Researcher: The target is a lipoprotein from Sphingomonadaceae: MRRLMILALMLVSCSPGGRFDATEWKNADFTGRARANMLPDFLQRHRLKGMARAEVVNFLGEPTATDKWDGADMVYVLGNDGTYFPIDNEWLLIDLDQHNRVVSFKQVKD

The starting minibinder is: DNEEEEKILEKLVYYLIMKEYGPFLSSKDILKLKELVKKEAKKVRKEFPGNFKEQKNEIMKRVLIKLFQ

Predicted structure:
Amino acid sequence: MRRLMILALMLVSCSPGGRFDATEWKNADFTGRARANMLPDFLQRHRLKGMARAEVVNFLGEPTATDKWDGADMVYVLGNDGTYFPIDNEWLLIDLDQHNRVVSFKQVKD
Amino acid sequence: DNEEEEKILEKLVYYLIMKEYGPFLSSKDILKLKELVKKEAKKVRKEFPGNFKEQKNEIMKRVLIKLFQ
Repeated sequence: MRRLMILALMLVSCSPGGRFDATEWKNADFTGRARANMLPDFLQRHRLKGMARAEVVNFLGEPTATDKWDGADMVYVLGNDGTYFPIDNEWLLIDLDQHNRVVSFKQVKD
Repeated sequence: DNEEEEKILEKLVYYLIMKEYGPFLSSKDILKLKELVKKEAKKVRKEFPGNFKEQKNEIMKRVLIKLFQ
């Protein structure tokens, strides 16, 4: 009896917004959406929840300096909110636990 | 209503500053500009009596002073 060998196709799931690149992330122009577009790939490739703060900085650079979102532990501007003439932005908000590990995160618009 | 008018003032002030100064602003300057416009519009709507044009001009003045400080 011939056994049919089922090859497990490992589909590299590219997110619609493109592959995450730490250099492109760190150099992103905030008038665009480069960070917002590559964030899904980052989240697919890396387990952000539980990640140490230092490792987050290694991938994503220093948090955005802003007075906004003073309740979050780390804040990253992702770019404009995708509307026609955006004054509003999109943001990644990260909360850390007492051991400086990511306990939760969310993506929000203004 | 007040929230709708505040947002219209924000967008108008942001548009006018970007039209004149946008080519000279970095990405970080533009992030700062957006935050300043929102803060100053809220303050002016609360603190500064005036019609729409007068409030727009006051917001523009406060934002430009702080942006280039």

Modeller: Every structure and binding outcome here is computed, not measured.

Researcher: Is binding better after I30Q+K38H, or not?

Modeller: Not. It's predicted to be worse. In the starting binder, Ile30 rests on target Thr31, while Lys38 lies against target Ile87 and forms salt bridges with Asp88 and Asp110. The mutant has no reliable pose. A shorter, mostly neutral histidine probably cannot keep those bridges, though either swap could be responsible.

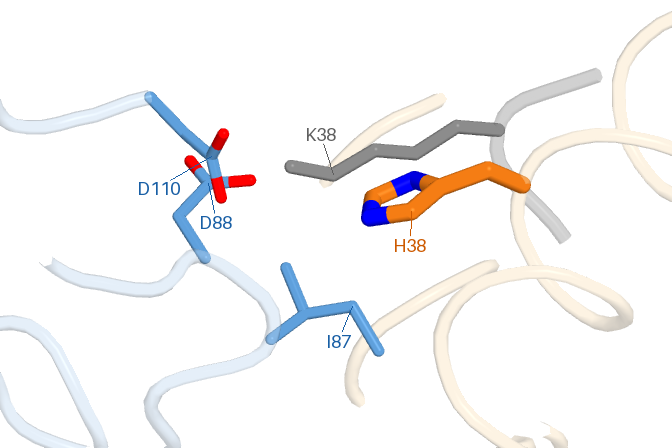
K38H, with the old side chain gray, the new one orange, and target Ile87, Asp88 and Asp110 blue. The close-ups each come from a single predicted structure, whose polar contacts are dashed; the text goes by what most predictions agree on, which may be fewer bonds.

Researcher: Would the I30N+E35Q mutant bind less well than the starting design?

Modeller: No, about as well in the prediction, so the start remains the working design. Binder Asn30 still touches target Thr31, and binder Gln35 keeps the hydrogen bond to target Thr66, which an amide can make without a charge.

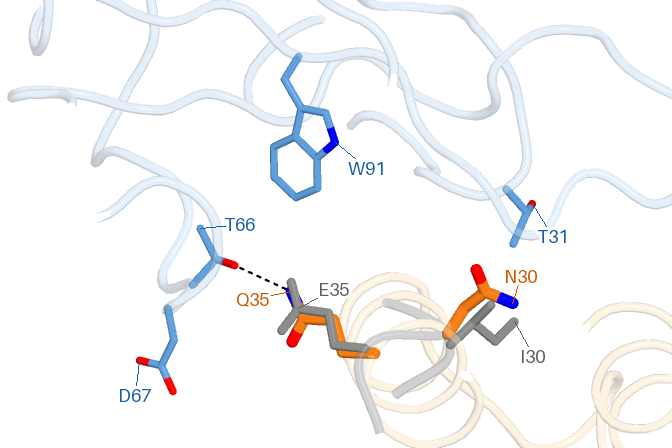
I30N+E35Q with target Thr31, Thr66, Asp67 and Trp91.

Researcher: Does L31M+K38I improve complementarity at the interface?

Modeller: No, predicted binding worsens sharply. Binder Leu31 sits against target Val77, but the mutant cannot be placed with confidence, so methionine's fit is unknown. Isoleucine cannot form binder Lys38's salt bridges, a plausible cost.

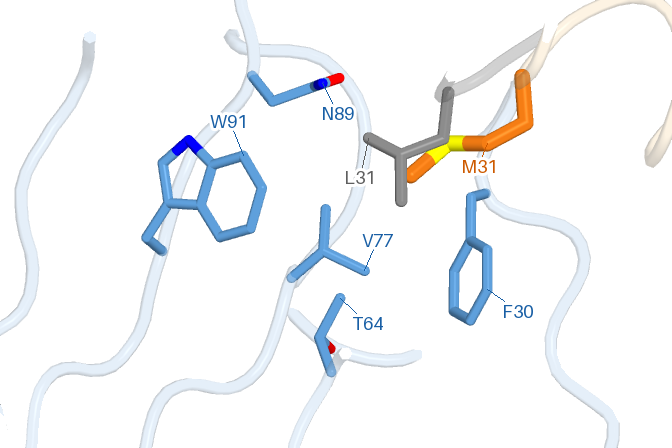
L31M with target Phe30, Thr64, Val77, Asn89 and Trp91.

Researcher: Tell me if I8M+S27N compromises binding.

Modeller: It doesn't; it greatly strengthens predicted binding, and this becomes the working design. Binder Ser27 touches target Asp29 and hydrogen-bonds to the Phe30 backbone. Asn27 bonds to the backbones of both target Ala28 and Phe30, and nestles against Phe30, so its longer amide may suit this loop better. Binder position 8 makes no lasting contact before or after, but its share cannot be separated. Elsewhere, binder Lys11 gains hydrogen bonds to target Thr83 and Tyr84, while those to target Pro86 and Thr66 disappear.

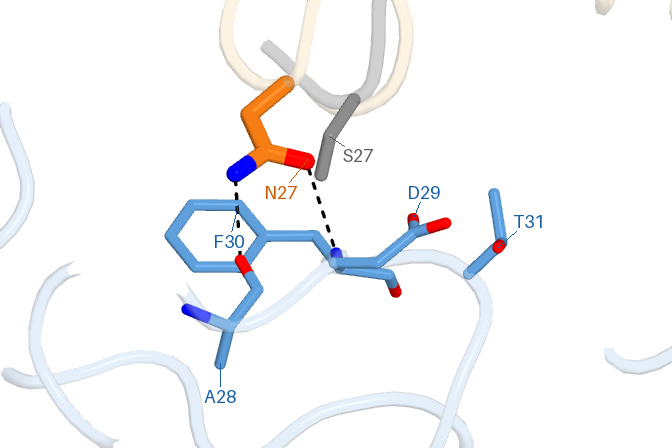
S27N with target Ala28, Asp29, Phe30 and Thr31.

Researcher: Rate E35A+K38V as a modification to binding.

Modeller: Very harmful, the prediction says. Binder Glu35 now pairs with target Lys68, and binder Lys38 with target Asp88 and Asp110, although each also lies near a like charge. No dependable pose emerges, but losing the salt bridges probably outweighs any relief from repulsion.

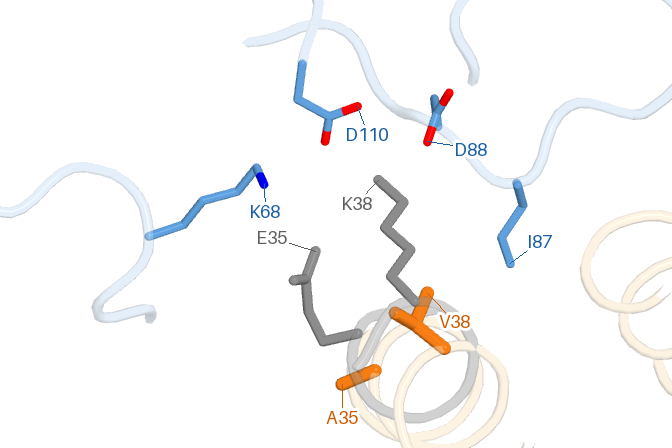
E35A+K38V with target Lys68, Ile87, Asp88 and Asp110.

Researcher: Does K11S+K34F reduce binding?

Modeller: Yes, it greatly reduces modelled binding. Binder Lys11 leans on target Phe85 besides making its hydrogen bonds, and binder Lys34 lies along target Ile87 and bonds to Asn89. Serine has little reach and a phenyl ring cannot replace that bond, but with the mutant's placement uncertain, these explanations are inferences.

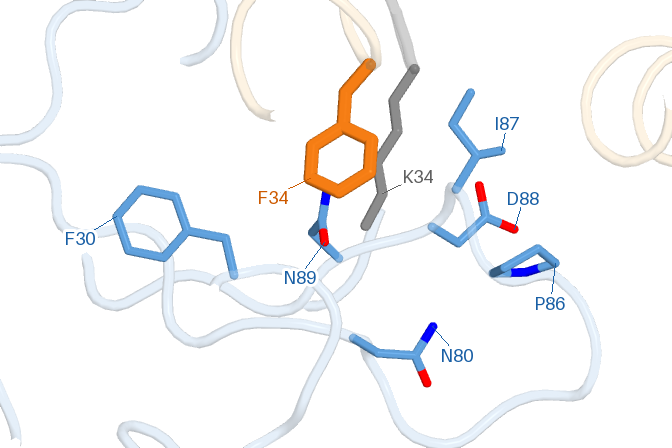
K34F with target Phe30, Pro86, Ile87 and Asn89.

Researcher: Is binding better after Y14F+V37F, or not?

Modeller: Not. It's computed to be worse. Both binder positions still touch target Ile87, but Phe14 lacks tyrosine's contact with target Pro86. Binder Met18 gains a contact with target Thr31, while binder Lys7 loses its salt bridge to target Asp88 and binder Lys11 its hydrogen bonds. Extra bulk at position 37 may shift the binder.

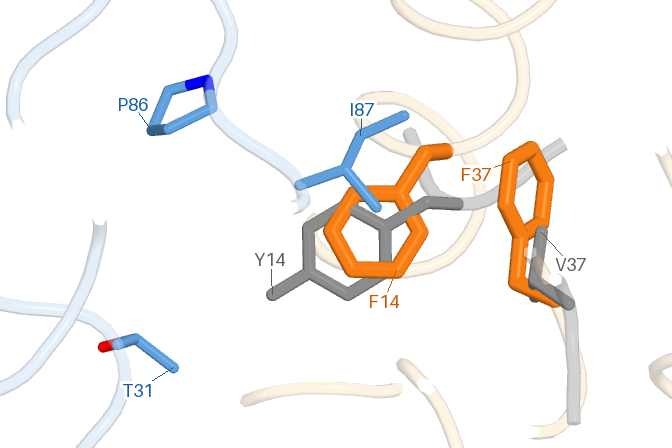
Y14F+V37F with target Thr31, Pro86 and Ile87.

Researcher: Would the Y15I+N27I mutant bind less well than the working design?

Modeller: Yes, far less well by prediction, with no trustworthy pose. The swaps remove binder Tyr15's ring, which rests on target Phe85, and binder Asn27's amide. Isoleucine's side chain cannot hydrogen-bond to the target's Ala28 and Phe30 backbones, which likely contributes.

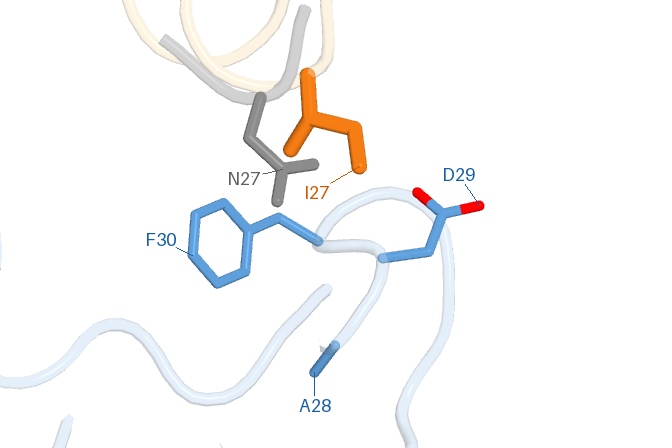
N27I with target Ala28, Asp29 and Phe30.

Researcher: Does N27L+I30V improve complementarity with the target?

Modeller: No, modelled binding gets much worse. Binder Leu27 touches target Asp29 but makes none of asparagine's backbone bonds. Binder Val30 meets target Phe30 instead of Thr31, and binder Leu31 leaves target Val77. Leucine resembles asparagine in shape, which suggests the polar amide matters, although both swaps may contribute.

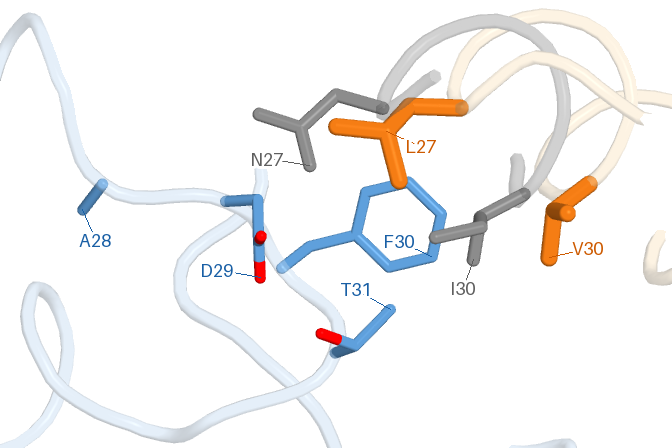
N27L+I30V with target Ala28, Asp29, Phe30 and Thr31.

Researcher: Tell me if K28Q+F48L compromises binding.

Modeller: It doesn't; it's predicted to strengthen it, and both swaps join the working design. Binder Lys28 has no stable contact, and Gln28 only grazes target Phe30, Thr64 and Ala65. Position 48, in a binder loop, holds no steady contact with either side chain. The contacts don't explain this gain.

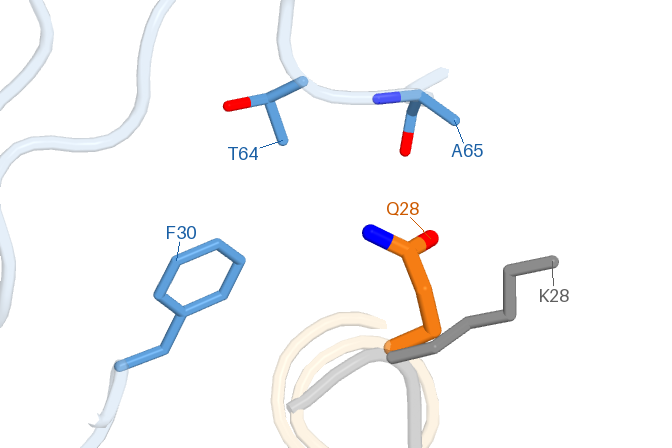
K28Q with target Phe30, Thr64 and Ala65.

Researcher: Rate N27F+E35R for its effect on binding.

Modeller: Most likely very harmful, going by the prediction, which settles on no clear pose. Phenylalanine cannot reproduce binder Asn27's bonds to the target backbone. Arginine replaces binder Glu35's salt bridge to target Lys68 with possible repulsion, even though target Asp110 is nearby.

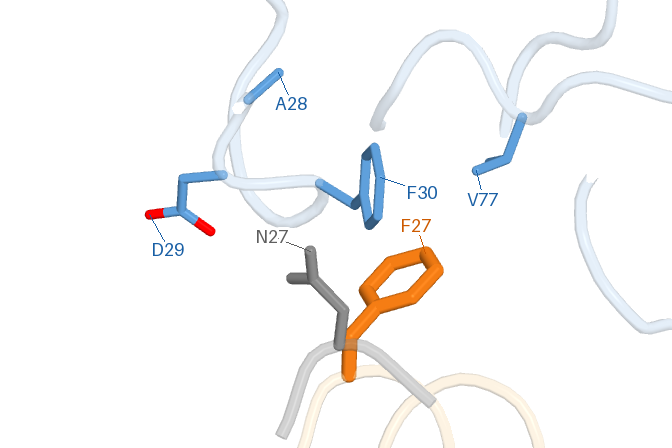
N27F with target Ala28, Asp29, Phe30 and Val77.

Researcher: Does K11F+K39E reduce binding to the target?

Modeller: No, it increases predicted binding, and both swaps are carried forward. Binder Phe11 gives up lysine's hydrogen bonds to target Thr83 and Tyr84 but covers Pro86 and Ile87 as well as Phe85, a nonpolar patch that plausibly suits a ring. Binder Glu4, Lys7 and Met8 also meet target Phe85, while binder Tyr15 leaves it and binder Tyr14 leaves target Pro86. Neither residue at binder position 39 makes a persistent contact here, though the charge reversal could still matter.

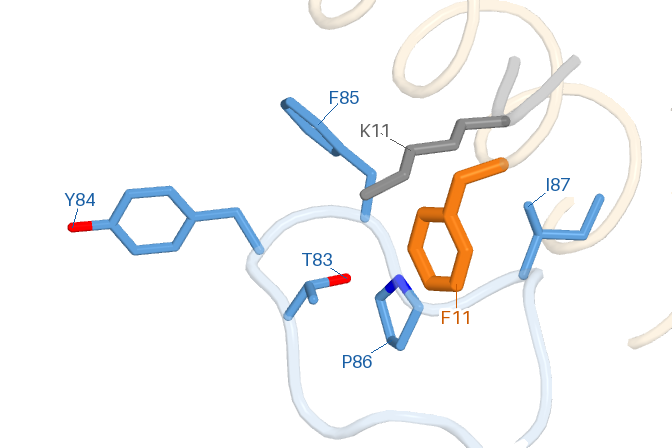
K11F with target Thr83, Tyr84, Phe85, Pro86 and Ile87.

Researcher: Is binding better after F11M+K38L, or not?

Modeller: Not. It's expected to be far worse, and the pose is unresolved. Methionine may cover the target's nonpolar patch less well than binder Phe11. Leucine might mimic binder Lys38's contact with target Ile87, but offers no charge to Asp88 and Asp110.

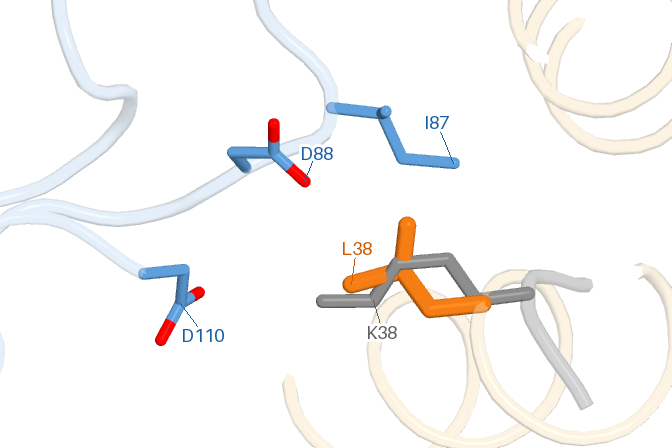
K38L with target Ile87, Asp88 and Asp110.

Researcher: Would the I30T+L31H mutant bind less well than the working design?

Modeller: Yes, much less well, as modelled. Binder Thr30 stays on target Thr31, but where binder Leu31 now touches target Phe30, histidine meets Thr64 and Trp91. Among other shifts, binder Lys34's backbone hydrogen bond moves from target Phe30 to Pro86, and binder Val37 loses target Ile87. The more polar pair may reseat the second helix.

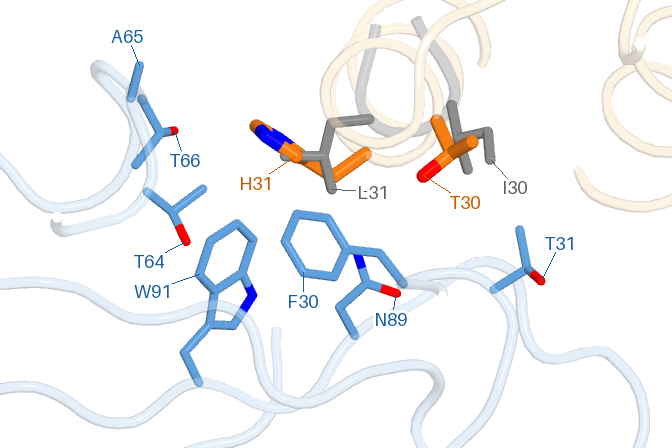
I30T+L31H with target Phe30, Thr31, Thr64 and Trp91.

Researcher: Does F11I+K34V improve the fit at the interface?

Modeller: No, computed binding falls steeply, leaving no convincing pose. Valine cannot supply binder Lys34's hydrogen bonds to target Asn89 and the Phe30 backbone. Isoleucine probably spans less of target Phe85, Pro86 and Ile87 than binder Phe11 does.

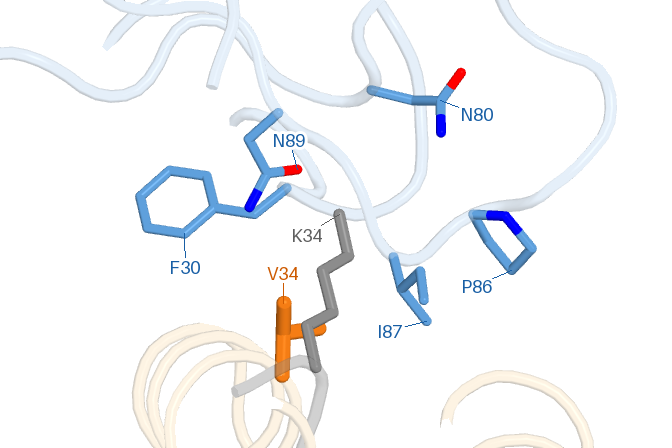
K34V with target Phe30, Pro86, Ile87 and Asn89.

Researcher: Tell me if Y14F+V37W compromises binding.

Modeller: Yes, predicted binding is severely compromised. Binder Tyr14 and Val37 both sit against target Ile87, and the mutant cannot be reliably positioned. Tryptophan may crowd that spot, but both aromatic swaps at position 37 come with Y14F, so the missing hydroxyl could also be responsible.

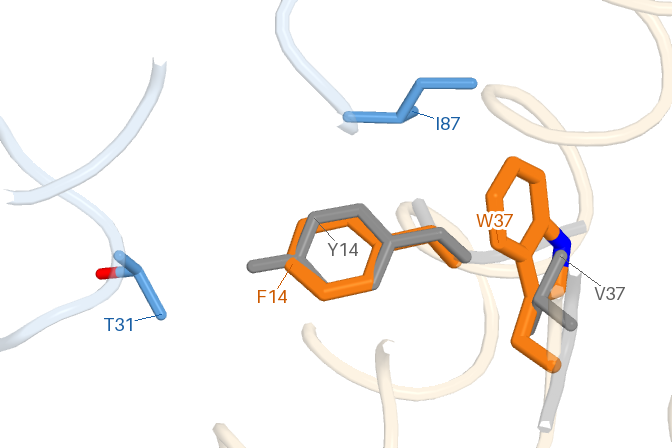
Y14F+V37W with target Thr31 and Ile87.

Researcher: Which design is best overall?

Modeller: The one carrying I8M+K11F+S27N+K28Q+K39E+F48L. It is predicted to bind far better than the start, with a confidently modelled interface.

Its sequence is: DNEEEEKMLEFLVYYLIMKEYGPFLSNQDILKLKELVKEEAKKVRKELPGNFKEQKNEIMKRVLIKLFQ

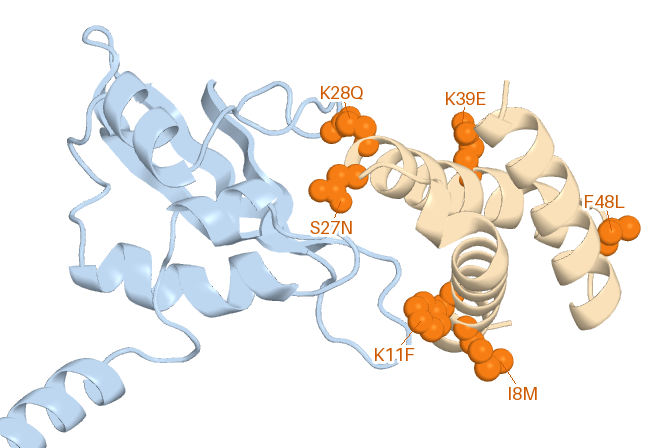
The final complex, with the target pale blue, the binder pale orange and side chains that differ from the start as orange spheres.

Researcher: What does this target want from a binder?

Modeller: The predictions favor nonpolar cover for target Phe85, Pro86 and Ile87, with a ring at binder position 11, and binder Tyr14 and a compact Val37 against Ile87. At the target loop from Ala28 to Thr31, they favor binder Asn27 for backbone hydrogen bonds, beside nonpolar Leu31 and Ile30, though asparagine is tolerated at 30 in one mutant.

They also favor long, positive side chains at binder positions 34 and 38. Both lysines lie against target Ile87, with Lys34 reaching target Asn89 and the Phe30 backbone, and Lys38 reaching target Asp88 and Asp110. Binder Glu35 pairs with target Lys68, although glutamine is tolerated there in the starting design.

They disfavor hydrophobic residues at binder position 27, replacing either of those lysines, and large rings at 37 alongside Y14F. Since every swap comes paired with another, each single-position preference remains an inference.